# Fitting a nanobody to a DUF4138 protein

How does a binder grip a surface that is greasy in one spot and charged in the next? This site, on a DUF4138 domain-containing protein from Hymenobacter, mixes hydrophobic helical residues with strands bearing aromatic, polar and charged side chains.

Target: MIQKLGIILLLIGLTSANGVAQSPRKVTRLRIVKTEFLGYREYVITDSTIRVEIHDVATTDSLLVREITSVERNQLLAPLDQVYLSGLKNSYQGKSTDTDMPGYTFMVVKGSFAKQINLYEYRLRCLYDVSVRLDALLPEAFRLNYATYTAK

Starting nanobody: QVQLVESGGGLVQAGGSLRLSCAASGNILRILDAGWYRQTPGSQRELVATIFDTLRSSAGNTNYVDSVKGRFTISGDNAKNTVYLQMSSLKPEDTAVYYCNLLGIIRGRGGVYNYWGQGTQVTVSS

Numbering runs sequentially along each chain, without an antibody scheme. All structures and binding outcomes here are computed predictions, not measurements. Each step changes the incumbent, the best design so far, and swaps always name binder residues.

## Step 1: Val112→Gln

Suppose CDR3 carries Val112→Gln. Does the nanobody become a poorer binder?

Prediction: Yes, far poorer. Valine packs against target Val33, Thr105 and Gln116, while its backbone hydrogen-bonds to Thr105, Gln116 and Asn118. Glutamine yields no reliable pose, perhaps because a longer, polar side chain fits badly against these strands.

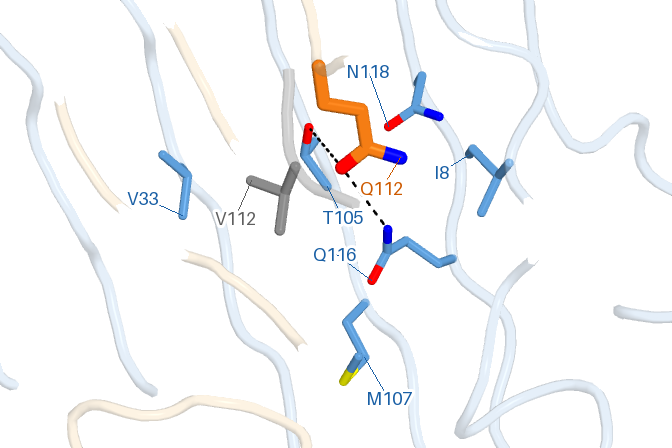
Val112→Gln near target Val33, Thr105 and Gln116, with the old side chain gray, the new one orange and target residues blue. Only one of the repeated predictions is pictured each time, with dashes for its possible hydrogen bonds; the text goes by what most predictions agree on, which may be fewer bonds.

## Step 2: Asp33→Phe and Ile106→Ser

Do Asp33→Phe in CDR1 and Ile106→Ser in CDR3 leave binding better or worse?

Prediction: Much worse. Asp33 forms a salt bridge with target Arg31 and rests on Leu10, whereas Ile106 only grazes target Thr35. The variant has no dependable placement. Losing the bridge is a plausible cause, but the swaps cannot be separated.

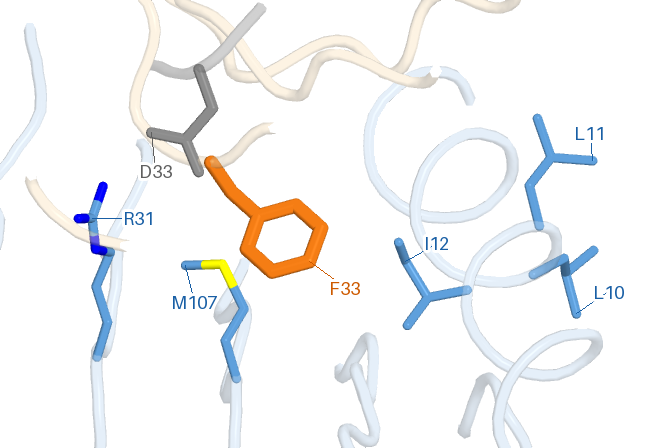
Asp33→Phe near target Leu10 and Arg31.

## Step 3: Val112→Trp

Does Val112→Trp make a better, worse or equivalent binder?

Prediction: A far worse binder. Valine's contacts with target Val33, Thr105 and Gln116 give way to an uncertain pose. Tryptophan is hydrophobic but bulky, suggesting that size matters here.

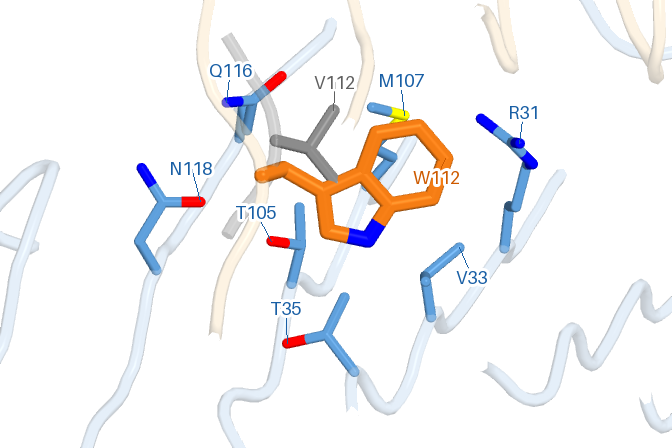
Val112→Trp near target Val33, Thr105 and Met107.

## Step 4: Ile105→Gly

True or false: Ile105→Gly in CDR3 changes binding very little?

Prediction: False; binding deteriorates sharply. Isoleucine lies against target Val33, Thr35 and Tyr40, and no convincing complex emerges without it. Glycine probably leaves that patch uncovered and loosens the loop.

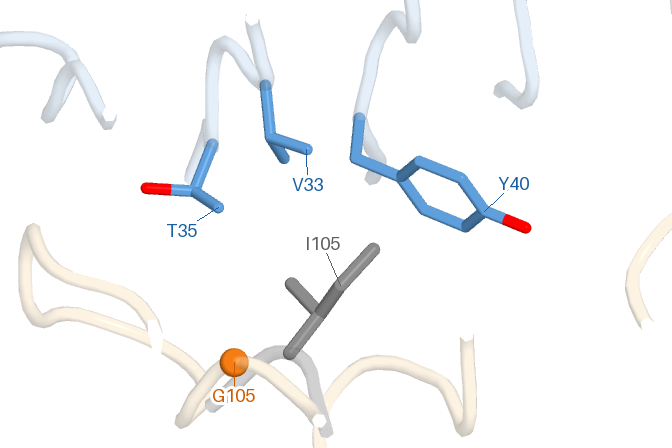
Ile105→Gly, laid onto the earlier pose, near target Val33, Thr35 and Tyr40.

## Step 5: Asp33→Glu

True or false: with Asp33→Glu, the nanobody no longer binds as well as the incumbent?

Prediction: True, it binds far less well. Glutamate keeps the charge that pairs with target Arg31, yet the pose becomes unreliable. One extra methylene may be too much here.

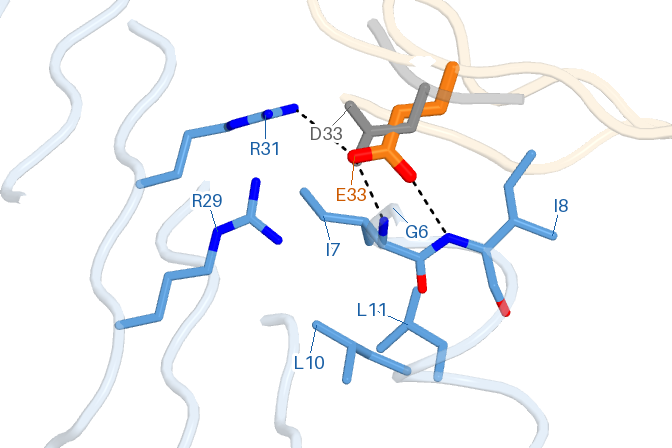
Asp33→Glu near target Leu10 and Arg31.

## Step 6: Asp33→Arg

Would Asp33→Arg make a poorer binder?

Prediction: Yes, much poorer, with no trustworthy pose. A long, positive side chain replaces the salt-bridge partner of target Arg31, likely adding both repulsion and crowding.

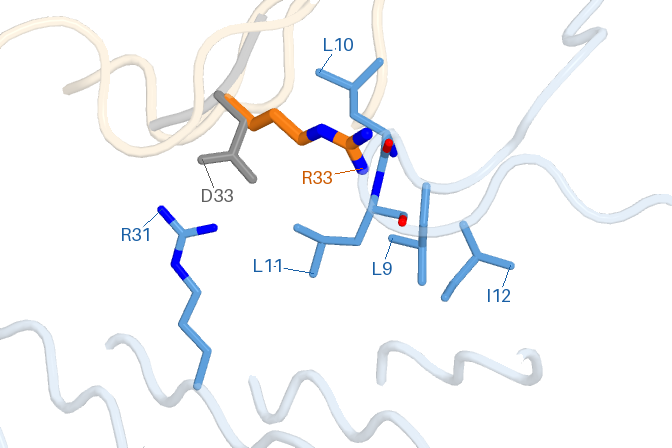
Asp33→Arg, laid onto the earlier pose, near target Leu10 and Arg31.

## Step 7: Asp53→Trp

Does Asp53→Trp in CDR2 leave binding better or worse?

Prediction: Better, making this the incumbent. Aspartate sits near the like-charged target Glu42. Tryptophan makes no lasting contact, so the gain may come from relieved repulsion or the accompanying shift in pose.

Binder Leu32 now packs on target Tyr40 in place of binder Leu29, and binder Leu55 gains packing and a backbone hydrogen bond with target Glu53. Binder Arg56 loses its salt bridge to Glu53, and Val112 its packing on target Gln116.

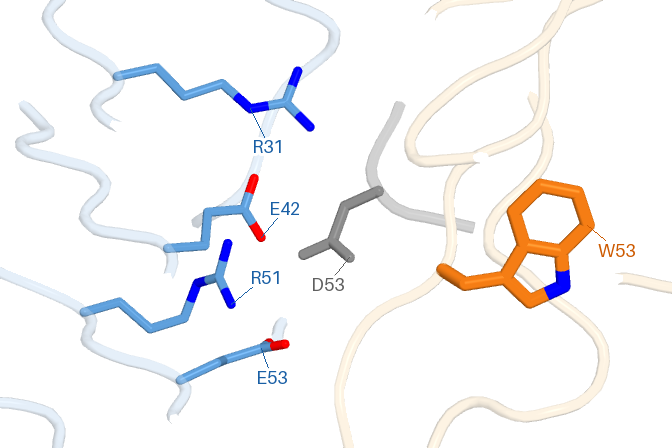
Asp53→Trp near target Glu42, Arg51 and Glu53.

## Step 8: Phe52→Glu and Gly110→Pro

With Phe52→Glu in CDR2 and Gly110→Pro in CDR3, is the binder better, worse or equivalent?

Prediction: Better, and both swaps carry forward. Position 52 trades packing on target Lys4 for a salt bridge with Arg29, though it lies near the like-charged Glu42. Where glycine brushes target Thr35, proline packs on Tyr120 and may stiffen the loop. The pose shifts, and binder Leu55 leaves target Ser62. Either swap could drive the gain.

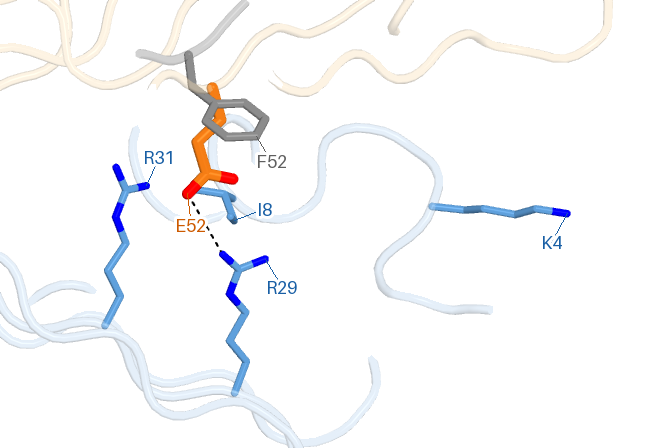
Phe52→Glu near target Lys4 and Arg29.

## Step 9: Glu52→Phe and Leu55→Ile

True or false: Glu52→Phe and Leu55→Ile, both in CDR2, together change binding very little?

Prediction: False; binding improves, giving a new incumbent. The restored phenylalanine finds no steady partner, giving up both the bridge to target Arg29 and the clash of charges with Glu42. Isoleucine keeps leucine's backbone bond to target Glu53 and its packing on Glu53, His55, Asp61 and Leu63, and adds Ser62. Neither swap earns sole credit, but the bridge appears dispensable.

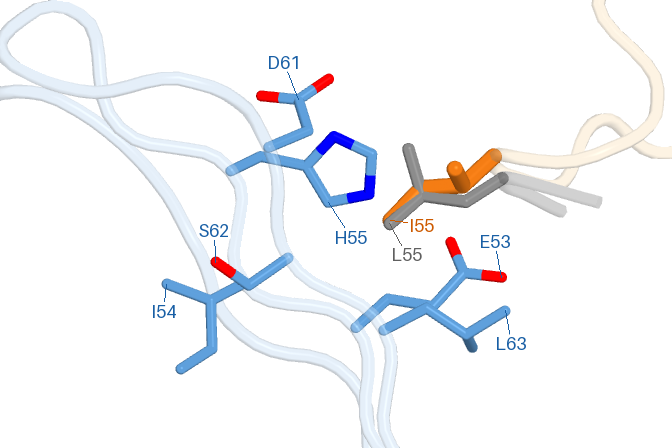
Leu55→Ile near target Glu53, His55, Ser62 and Leu63.

## Step 10: Gly104→Met

True or false: with Gly104→Met in CDR3, the nanobody no longer matches the incumbent?

Prediction: False; it binds better, and the swap stays. Neither residue touches the target consistently, so contacts do not explain the gain. Replacing a flexible glycine might steady the loop.

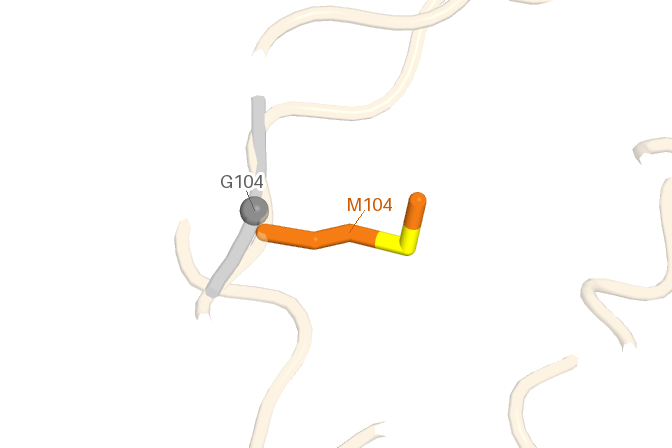
Gly104→Met, with no target residue close enough to draw.

## Step 11: Gly111→Gln

Suppose CDR3 carries Gly111→Gln. Is the binder poorer?

Prediction: Yes, poorer. Glutamine packs on target Asn118, and glycine's backbone hydrogen bond to Thr35 passes to binder Pro110. Neighboring Val112 loses its packing on target Met107 and its backbone bond to Asn118. The added side chain seems to disturb more than it contributes.

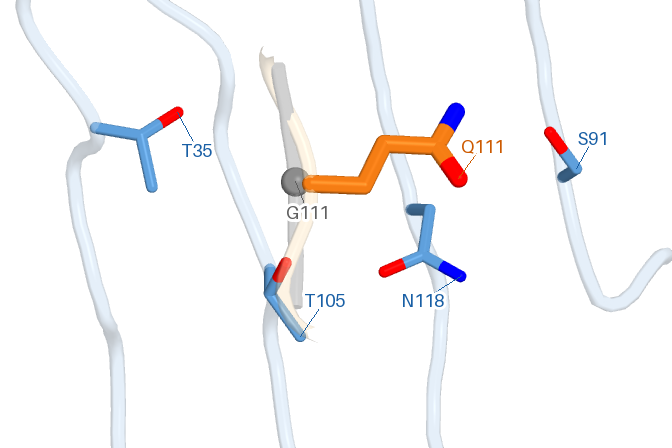
Gly111→Gln near target Thr35 and Asn118.

## Step 12: Val112→Gln

On the current incumbent, does Val112→Gln leave binding better or worse?

Prediction: Far worse again. Valine now nestles against target Val33, Thr105 and Met107, with its three backbone partners intact. Glutamine still gives no credible pose, so the preference for valine survives changes elsewhere.

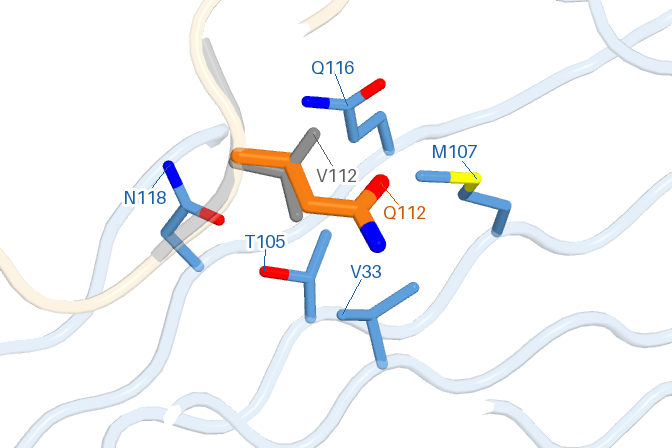
Val112→Gln, laid onto the earlier pose, near target Val33, Thr105 and Met107.

## Step 13: Ile105→Leu

Is the Ile105→Leu binder better, worse or equivalent?

Prediction: Worse. Both isomers pack on target Thr35 and Tyr40, but the pose shifts and binder Leu29 loses target Gly39. Together with the glycine result, this suggests that both bulk and branching matter.

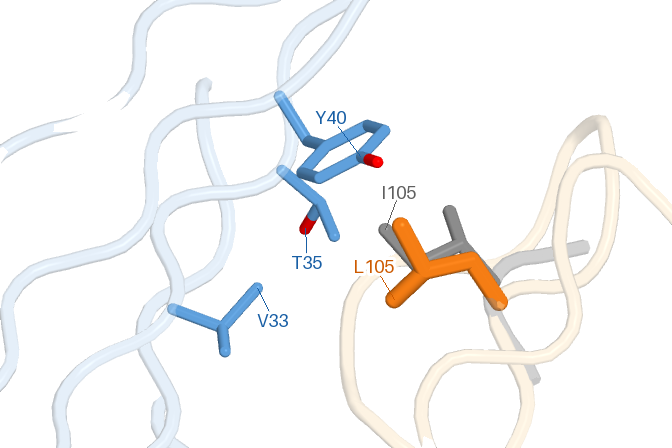
Ile105→Leu near target Val33, Thr35 and Tyr40.

## Step 14: Leu32→Ile

True or false: Leu32→Ile in CDR1 changes binding very little?

Prediction: False; binding deteriorates. Packing on target Tyr40 persists, and binder Leu103 gains target Met107, but binder Arg30 loses its hydrogen bond to Tyr40. Branching nearer the backbone may nudge CDR1 out of place.

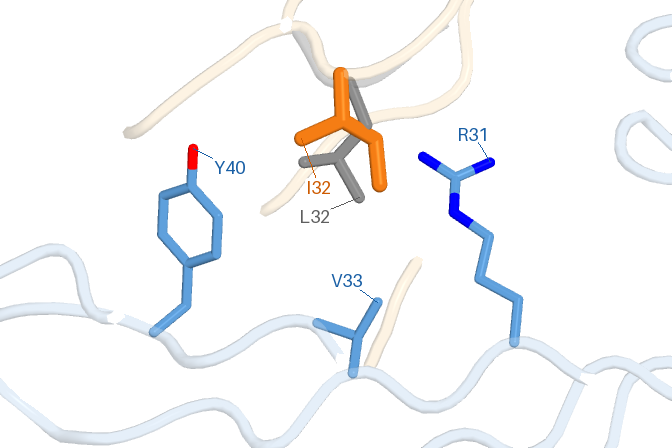
Leu32→Ile near target Arg31, Val33 and Tyr40.

## Step 15: Asp33→Glu and Ile55→Pro

True or false: with Asp33→Glu and Ile55→Pro, the nanobody binds less well than the incumbent?

Prediction: True, far less well. The pose shifts, and glutamate keeps the bridge to target Arg31 but packs on that residue instead of Leu9. Proline, which lacks a backbone NH, loses the hydrogen bond to target Glu53 and all packing except on Glu53. Both swaps are suspects, since glutamate alone fares badly in step 5.

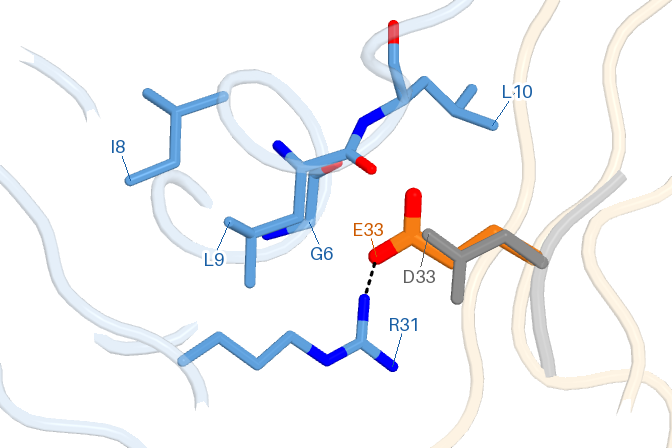
Asp33→Glu near target Leu9 and Arg31.

## Step 16: Asn101→Tyr

Would Asn101→Tyr in CDR3 make a poorer binder?

Prediction: No, about as good as before, and the incumbent stays. Asparagine has no stable target contact, while tyrosine reaches target Gly13. That small contact apparently adds little.

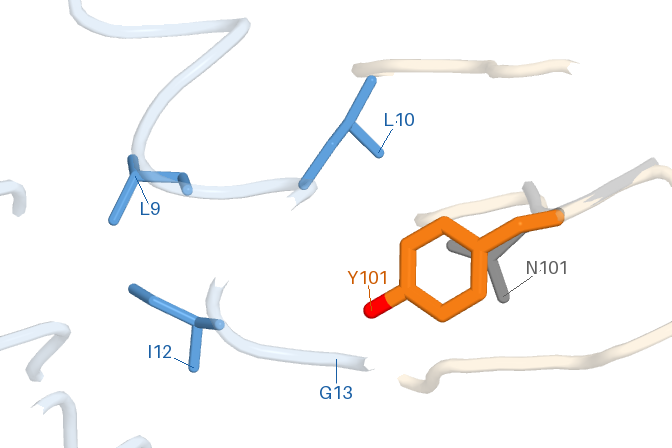
Asn101→Tyr near target Ile12 and Gly13.

## What this target wants

The best design comes from step 10. It carries Asp53→Trp, Leu55→Ile, Gly104→Met and Gly110→Pro, and is predicted to bind far better than the start, with a confidently modelled interface.

Final nanobody: QVQLVESGGGLVQAGGSLRLSCAASGNILRILDAGWYRQTPGSQRELVATIFWTIRSSAGNTNYVDSVKGRFTISGDNAKNTVYLQMSSLKPEDTAVYYCNLLMIIRGRPGVYNYWGQGTQVTVSS

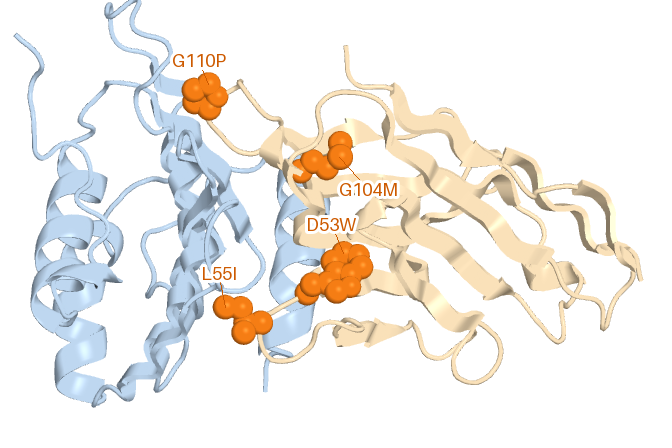
The final complex, with the target pale blue, the binder pale orange and side chains that differ from the start as orange spheres.

In CDR3, the predictions favor compact Val112, packed on target Val33, Thr105 and Met107 with its backbone hydrogen-bonded to the strands. They also favor Gly111 beside it and beta-branched Ile105 on target Thr35 and Tyr40. Pro110 on target Tyr120 belongs to the best design, though its effect is never isolated.

In CDR1, they favor short, acidic Asp33 opposite target Arg31, with Leu32 and Arg30 holding target Tyr40. In CDR2, the favored design has Ile55 packed across target Glu53, His55 and Leu63, with a backbone bond to Glu53. Trp53 and Met104 help without steady contacts of their own.

The predictions argue against large side chains at binder positions 33, 111 and 112, aspartate at 53 and probably proline at 55. Even exchanging leucine and isoleucine at 32 or 105 costs predicted binding, so shape seems to matter as much as chemical class.